The target is an S24 family peptidase from Thermaceae.

Target sequence: MARYRIPVVDAGAGPPMWSEEAEYIVLHIPELRGKSERELFAVRVHGDSMEPTLKERDVVVFWTQGAVEPGRIVAVHVHWDGVVIKRLQRHGDTWYLYSDNPEHPPVPLHEADKVLGVAVNLVRKI

Starting binder: SEELKKKLAKMPLQELLLSFVLLISDPDSPKEAIKAVYEEFKKKAEEKGDKEGVEFIEDRYEEFLQ

The two are predicted to dock like this:
Amino acid sequence: MARYRIPVVDAGAGPPMWSEEAEYIVLHIPELRGKSERELFAVRVHGDSMEPTLKERDVVVFWTQGAVEPGRIVAVHVHWDGVVIKRLQRHGDTWYLYSDNPEHPPVPLHEADKVLGVAVNLVRKI
Amino acid sequence: SEELKKKLAKMPLQELLLSFVLLISDPDSPKEAIKAVYEEFKKKAEEKGDKEGVEFIEDRYEEFLQ
């Protein structure tokens, strides 16, 4: 079973929220078979915007080569907000970033924002 | 490249780490940028005594070069 060493960053991290500490997880997960370790990163969830789908302290694994399609959970670098986790949707010619928690309204994806990867795995401690 | 080095020197370790991952996963990335990020991450990890970080970035950069 393939071993994956995956770097972890914090959601909402940007200056000053970026950590000065590096963190890594090691996974032995068959669901990642066929994906290169070099194309994976993980994001630790902070806050409740993706509840009930994702919870505080969940670690979500993203694949940089995943197809960017409506309905997918994505990691996005949002100018001023750092890396956030949202659900990508399309209305007409405009992409939107949805929170699965309806208390957080959707926002349009700006030209300056960058989709970094598509969620492919969830690591949750019980 | 002096401009790039100055920018990288200001970046926290977590930002450098993500930047490296994104750069090596994109076949169009300039190799000079990848090397610069690798060197700055390694420098900062060494300064912090982060042996795990040094091992990680060296392994990934060596793989990239092959």
């Amino acid at each position: 079973m393939a071993r994956y060493r995956i770097p972890v960053v914090d959601a909402g991290a940007g200056p000053p929220m970026w950590s000065e500490e590096a963190e890594y997880i090691v996974l032995h997960i068959p669901e990642l078979r066929g994906k290169s370790e070099r194309e994976l990163f993980a994001v630790r969830v902070h806050g409740d915007s993706m509840e009930p789908t994702l919870k505080e302290r969940d670690v979500v694994v993203f694949w940089t080569q995943g197809a960017v399609e409506p309905g997918r959970i994505v990691a996005v670098h949002v100018h001023w907000d750092g890396v956030v986790i949202k659900r990508l949707q399309r209305h007409g010619d405009t992409w939107y970033l949805y929170s699965d928690n309806p208390e957080h309204p959707p926002v349009p994806l700006h030209e300056a924002d960058k989709v970094l990867g598509v969620a492919v795995n969830l690591v949750r401690k019980i | 490249s002096e401009e790039l080095k100055k920018k990288l020197a200001k970046m926290p370790l977590q930002e450098l780490l993500l930047s490296f991952v994104l750069l090596i996963s994109d076949p169009d990335s300039p190799k000079e940028a990848i090397k610069a990020v690798y060197e700055e991450f390694k420098k900062k990890a060494e300064e912090k005594g982060d042996k795990e970080g040094v091992e990680f970035i060296e392994d990934r950069y060596e793989e990239f070069l092959q």

All structures and binding changes described here come from computation, and none has been checked by measurement.

## Positions 17, 21 and 52

What happens when the starting binder, our first baseline, receives L17F/V21E/E52G? Predicted binding is sharply reduced, and the candidate cannot be placed reliably on the target. In the baseline, binder Leu17 rests against target Pro7 and Tyr24, while Val21 lies near target Leu40 and Phe41. Extra bulk and a charge may suit this nonpolar patch poorly, and glycine could loosen helix 4.

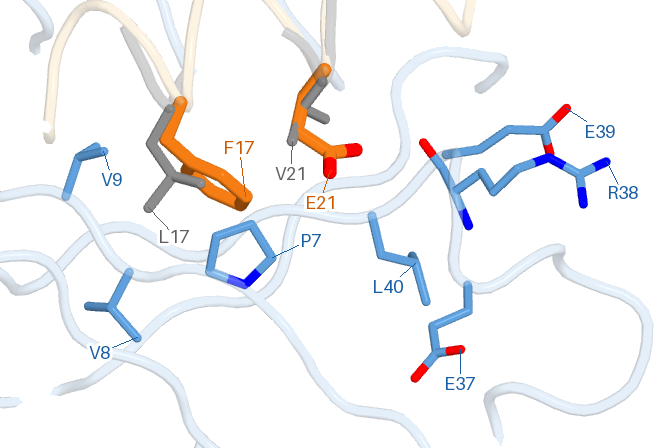
L17F and V21E laid onto the baseline pose near target Pro7 and Leu40, with old side chains gray, new ones orange and target residues blue. The close-ups each come from a single predicted structure, whose polar contacts are dashed; the text goes by what most predictions agree on, which may be fewer bonds.

## Positions 12, 17, 56 and 60

How does P12A/L17Q/F56M/R60I fare? It brings a large predicted loss, with no dependable pose. Binder Leu17 and Phe56 both cover target Pro7 and Tyr24, so a polar glutamine and a flexible methionine may weaken that cover. Isoleucine also cannot keep Arg60's salt bridge to target Glu37.

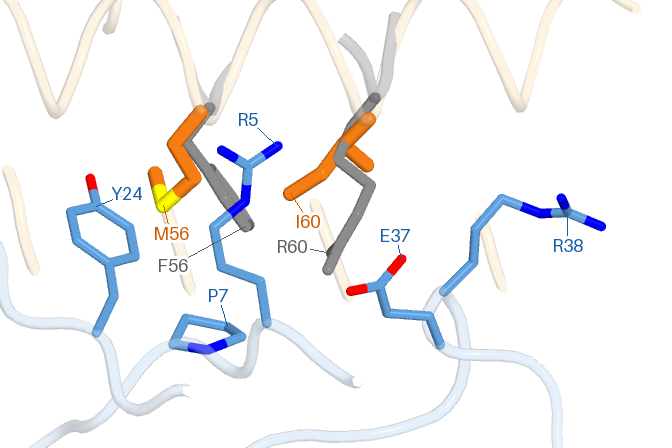
R60I and F56M laid onto the baseline pose near target Arg5, Tyr24 and Glu37.

## Positions 14, 17, 50 and 52

What about Q14M/L17Y/D50Q/E52V? Predicted binding falls steeply, and the binder's placement is uncertain. Binder Gln14 lies against target Val9 and Trp18 and hydrogen-bonds to Asp10 and Ser19. Methionine lacks its polar amide, a plausible cost, though the other mutations may contribute.

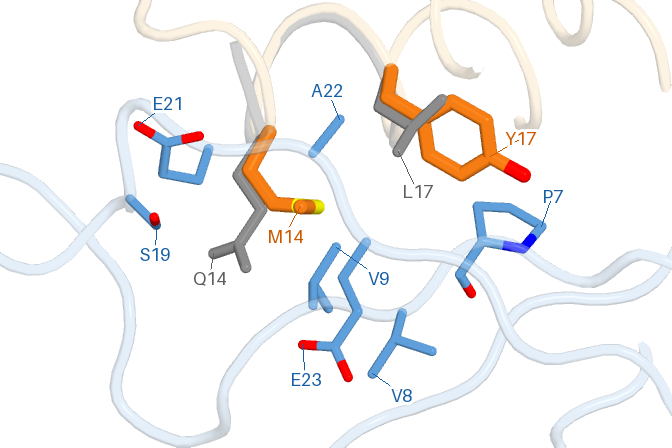
Q14M and L17Y laid onto the baseline pose near target Pro7, Val9 and Ser19.

## Positions 14, 15 and 41

Does Q14E/E15S/F41M help or hurt? The predicted loss is large, and no trustworthy complex emerges. Glutamate would put a negative charge beside target Asp10, while serine shortens a side chain that leans on target Trp18.

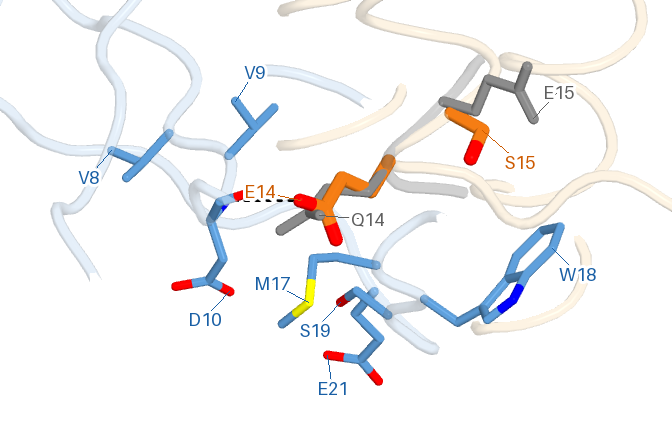
Q14E and E15S with target Asp10, Trp18 and Ser19.

## Positions 12 and 24

What follows from P12S/I24V? Predicted binding is reduced. Binder Pro12, in the loop before helix 2, sits against target Trp18, and Ile24 against target Arg38; their replacements only graze these partners. The backbone hydrogen bond between binder Gln14 and target Ser19 also disappears, suggesting a looser fit.

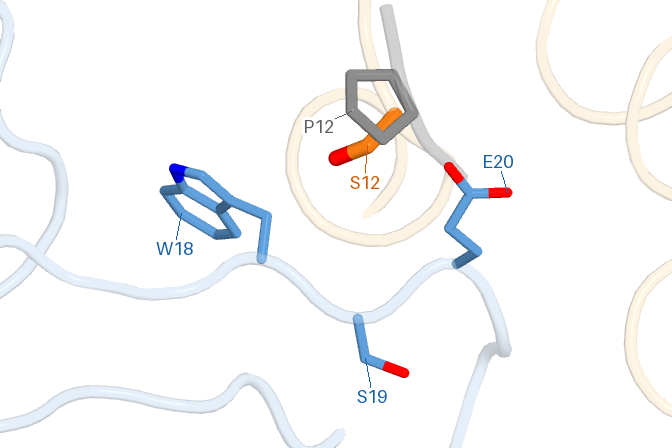
P12S with target Trp18, Ser19 and Glu20.

## Positions 14 and 52

Where does Q14E/E52L lead? It leads to a large predicted loss. Binder Glu14 keeps most of glutamine's contacts, but its hydrogen bond to the side chain of target Asp10 gives way to a meeting of like charges. Repulsion is a likely cost, although binder Leu52 also has less contact with target Tyr24 than Glu52 does.

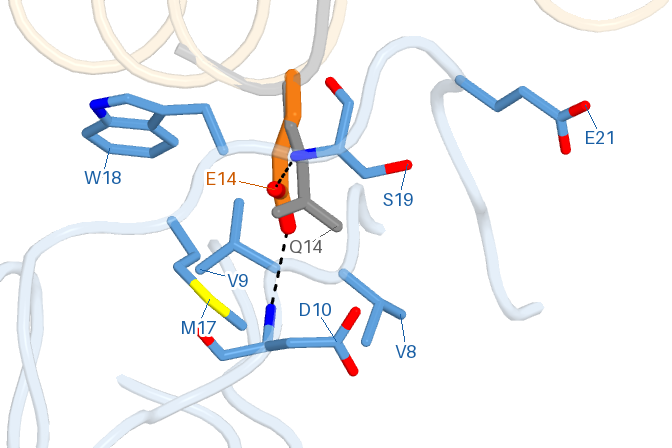
Q14E with target Val9, Asp10 and Ser19.

## Positions 13, 18 and 63

What does L13M/L18F/E63L do? Predicted binding is greatly reduced. Binder Phe18 keeps leucine's contacts with target Trp18 and Phe41 and also reaches Val9, Val83 and Leu116. Yet binder Gln14 loses its hydrogen bonds to target Asp10, and Met13 no longer touches target Ala22. The larger ring may gain its contacts by displacing a neighbor.

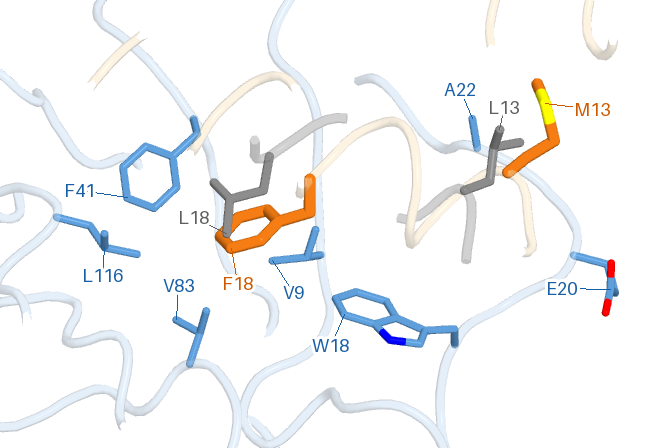
L18F and L13M with target Trp18, Glu20 and Phe41.

## Positions 12, 17, 24 and 63

How does P12S/L17V/I24V/E63D compare? Predicted binding is improved, and this candidate becomes the baseline. Binder Glu63 sits near the like-charged target Glu37, whereas the shorter Asp63 forms a salt bridge with target Arg38. Binder Val17 keeps target Pro7 but lets go of Tyr24. Since P12S/I24V alone gives a predicted loss, the benefit probably involves L17V, E63D or both.

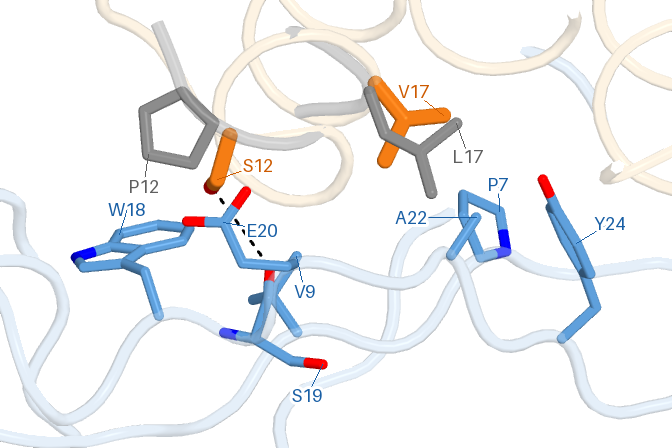
L17V and P12S with target Pro7, Trp18 and Tyr24.

## Positions 56 and 60

What comes of F56Y/R60M in helix 4? The result is a predicted gain, and both mutations are carried forward. Binder Tyr56 preserves the ring's contacts with target Arg5, Pro7 and Tyr24. Met60 gives up arginine's salt bridge to target Glu37 and backbone hydrogen bond to Arg5, but lies along both Glu37 and Arg38.

Binder Val21, Asp59 and Phe64 also gain packing, against target Glu39, Arg5 and Arg38 respectively. A neutral side chain may settle more easily between the target's arginines.

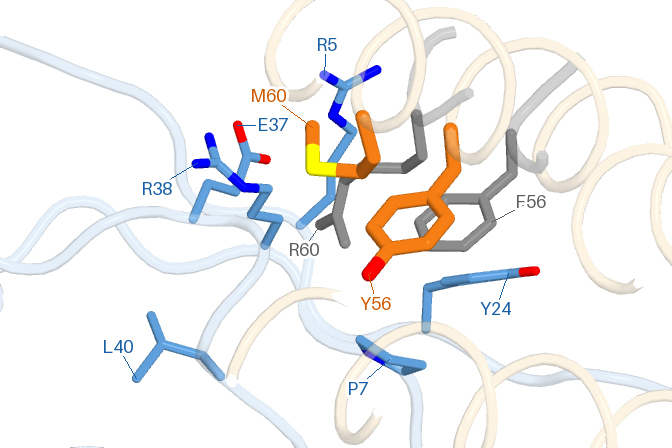
F56Y and R60M with target Arg5, Tyr24, Glu37 and Arg38.

## Positions 13, 53 and 64

And L13M/G53S/F64Y? Predicted binding is improved, making this the new baseline. Binder Gly53 hardly reaches target Tyr24, but Ser53 both touches it and hydrogen-bonds to it. Binder Tyr64 stays against target Arg38, and Met13 keeps only target Glu20. Binder Gln14 also regains its backbone bond to target Ser19. The added hydrogen bonds may explain the gain, though no mutation is isolated.

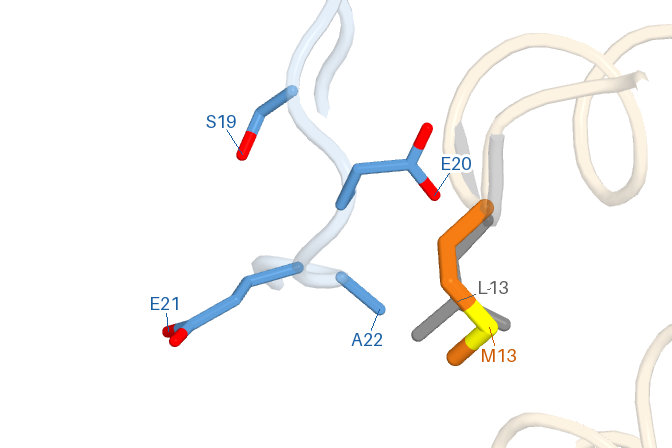
L13M with target Glu20, Glu21 and Ala22.

## Positions 15, 18, 22 and 56

What is the effect of E15R/L18H/L22M/Y56F? Predicted binding drops sharply, leaving no reliable pose. Binder Leu18 meets target Trp18 and Phe41, and Leu22 meets target Leu116. A polar histidine may be poorly suited to this hydrophobic stretch, and arginine reverses the charge beside target Pro15 and Trp18.

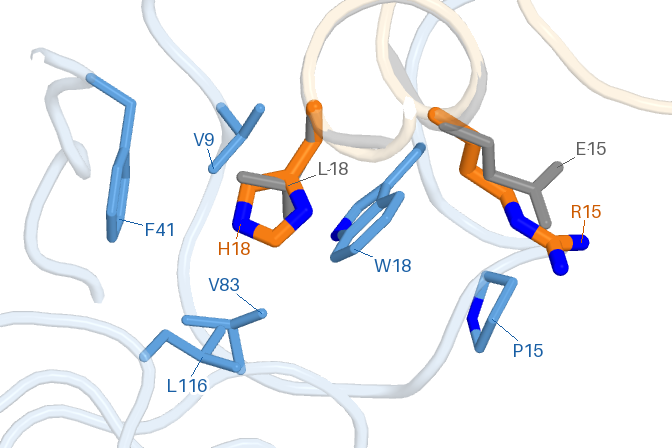
L18H and E15R laid onto the baseline pose near target Pro15, Trp18 and Phe41.

## Positions 48 and 56

How does the binder respond to K48A/Y56S? With a large predicted loss, and without a well-defined complex. Alanine cannot make Lys48's hydrogen bond to the backbone of target Glu20. Serine removes the ring spanning target Arg5, Pro7 and Tyr24, so two separate supports probably go together.

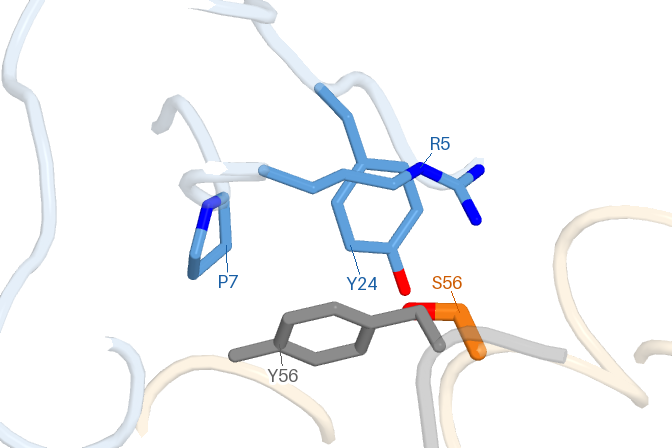
Y56S with target Arg5, Pro7 and Tyr24.

## Positions 18, 53 and 64

What should we expect of L18H/S53E/Y64F? Predicted binding is much reduced, and the pose is unresolved. Histidine again faces the target's hydrophobic patch, while glutamate may be too long to replace serine beside target Tyr24. Binder Phe64 is present in earlier baselines, making it a less likely cause.

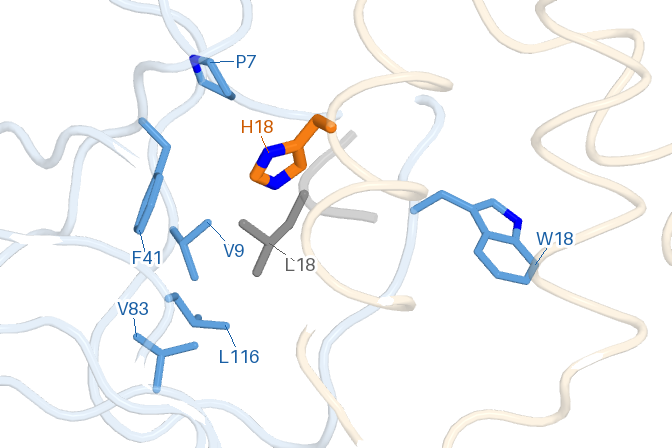
L18H with target Trp18, Phe41 and Val83.

## Positions 15, 55, 60 and 63

Which way does E15Q/E55D/M60R/D63E go? Toward a predicted loss. Binder Arg60 restores the salt bridge to target Glu37, but Glu63 loses the one to Arg38. Binder Gln15 slips off target Pro15, and Val21 and Val24 lose packing against target Glu39 and Arg38. The recovered charge pair apparently does not offset the looser fit.

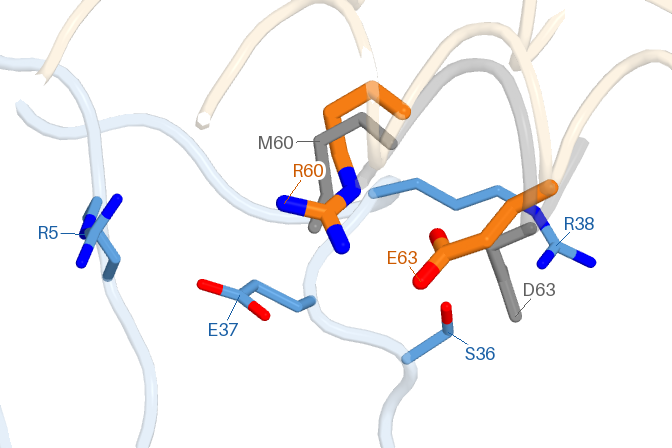
M60R and D63E with target Glu37 and Arg38.

## Positions 13, 21, 24 and 25

What happens with M13Y/V21Y/V24D/S25H, all in helix 2? The predicted loss is severe, and the binder finds no convincing position. Binder Val21 fits against target Glu39 and Phe41, Val24 against Arg38, and Ser25 hydrogen-bonds to target Thr64 and Gln65. Rings at positions 21 and 25 may crowd this close approach.

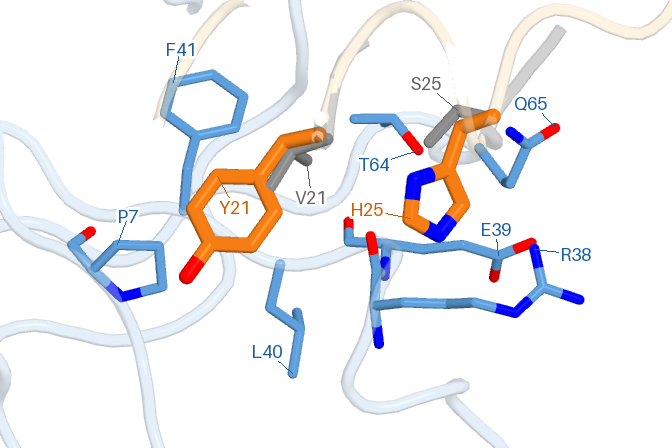
S25H and V21Y laid onto the baseline pose near target Glu39, Phe41 and Thr64.

## Positions 12, 18 and 56

How does S12N/L18Y/Y56F turn out? Predicted binding is greatly reduced, and the modelled binder moves elsewhere. Binder Tyr18 now meets target Pro108 and His110, Phe56 meets target His91 and Tyr96, and Asn12 has no stable partner. Tyrosine may fit poorly in leucine's old place against target Trp18 and Phe41, but the new contacts cannot establish why the binder moves.

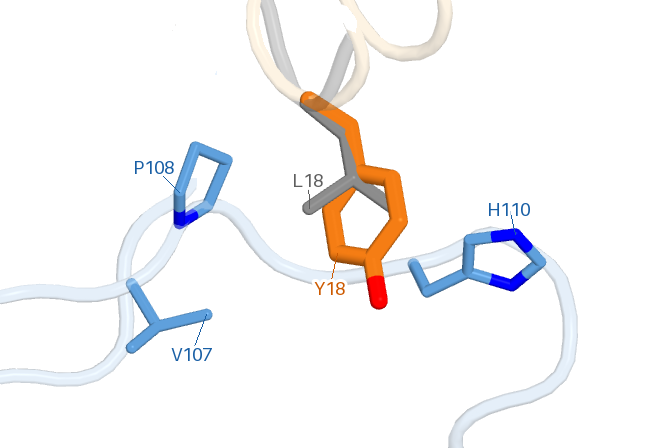
L18Y with target Val107, Pro108 and His110, the old binder laid onto the new pose.

## Positions 22, 41, 48 and 59

What does L22V/F41L/K48E/D59E bring? A large predicted loss, with the placement in doubt. Binder Glu48 would replace a hydrogen-bond donor with a negative charge beside target Glu20. Valine may fall short of target Leu116, and lengthening binder Asp59 could disturb its salt bridge to target Arg5.

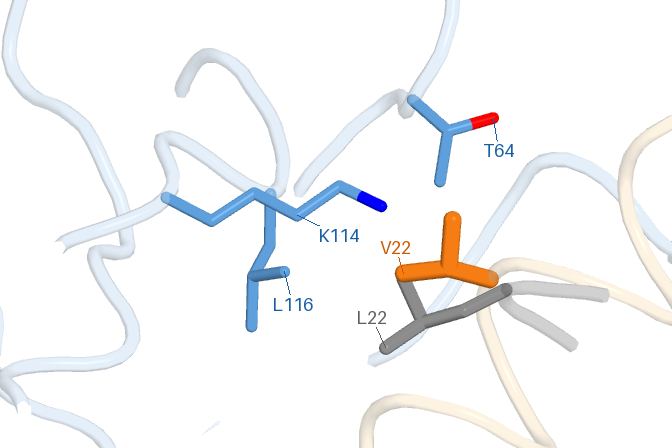
L22V with target Thr64, Lys114 and Leu116.

## Positions 12, 14, 18 and 56

How about S12T/Q14M/L18F/Y56F? Predicted binding is strongly reduced, and no pose can be trusted. Methionine cannot supply Gln14's side-chain hydrogen bonds at target Asp10 and Ser19, while Phe18 adds bulk beside target Trp18. Both mutations also appear in earlier predicted losses, though never alone.

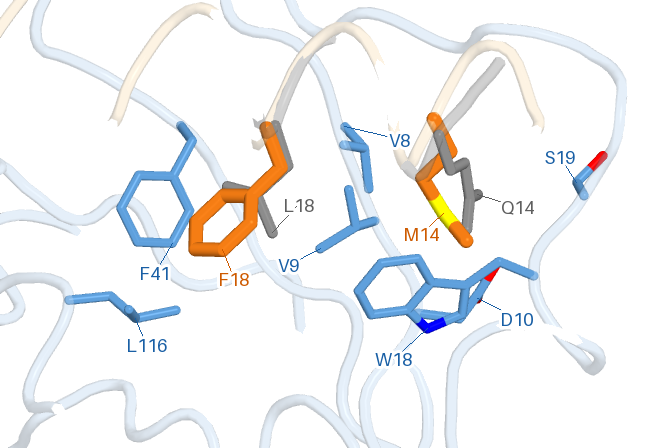
Q14M and L18F laid onto the baseline pose near target Asp10, Trp18 and Phe41.

## Positions 22, 25, 53 and 55

What results from L22N/S25E/S53N/E55R? There is a large predicted loss, and the arrangement of the complex is unclear. Asparagine puts a polar group against target Leu116. The two binder serines, which hydrogen-bond to target Thr64 and Tyr24, give way to larger residues that may not fit.

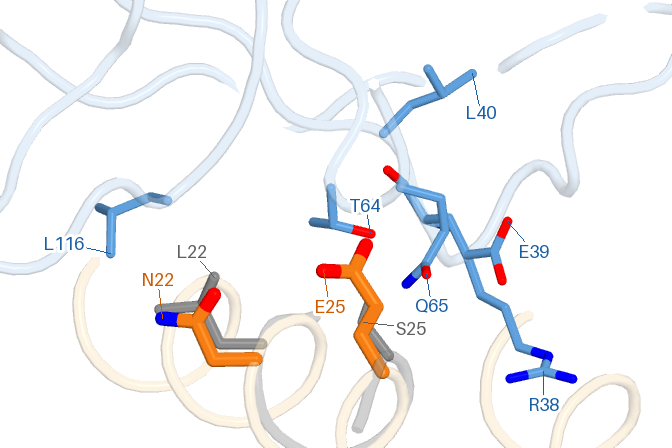
S25E and L22N laid onto the baseline pose near target Thr64, Gln65 and Leu116.

## What the predictions favor

The best design carries P12S/L13M/L17V/I24V/G53S/F56Y/R60M/E63D/F64Y. Its predicted binding is greatly improved over the start, and its interface is modelled with confidence.

Final binder: SEELKKKLAKMSMQELVLSFVLLVSDPDSPKEAIKAVYEEFKKKAEEKGDKESVEYIEDMYEDYLQ

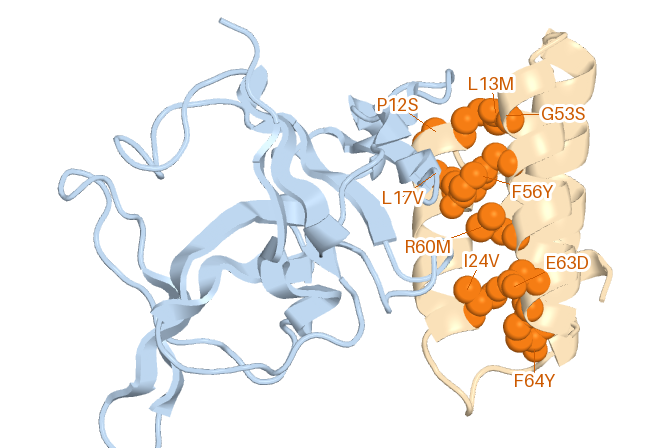
The final complex, with the target pale blue, the binder pale orange and the side chains that differ from the start as orange spheres.

Mutations always come in groups here, so each positional preference is an inference. Along binder helix 2, the predictions favor Gln14 for hydrogen bonds to target Asp10 and Ser19, and compact aliphatic residues beyond it: Val17 on target Pro7, Leu18 and Val21 around target Phe41, and Leu22 on target Leu116. A small hydroxyl at binder position 25 suits target Thr64, and binder Lys48 holds the backbone of target Glu20.

Along helix 4, they favor Ser53 and an aromatic ring at position 56 against target Tyr24, neutral Met60 beside target Glu37 and Arg38, and aspartates at 59 and 63 paired with target Arg5 and Arg38. They disfavor replacing binder Gln14, placing acids at 14 or 48, adding rings or polar groups at 17, 18, 21 or 22, and enlarging the serines at 25 and 53.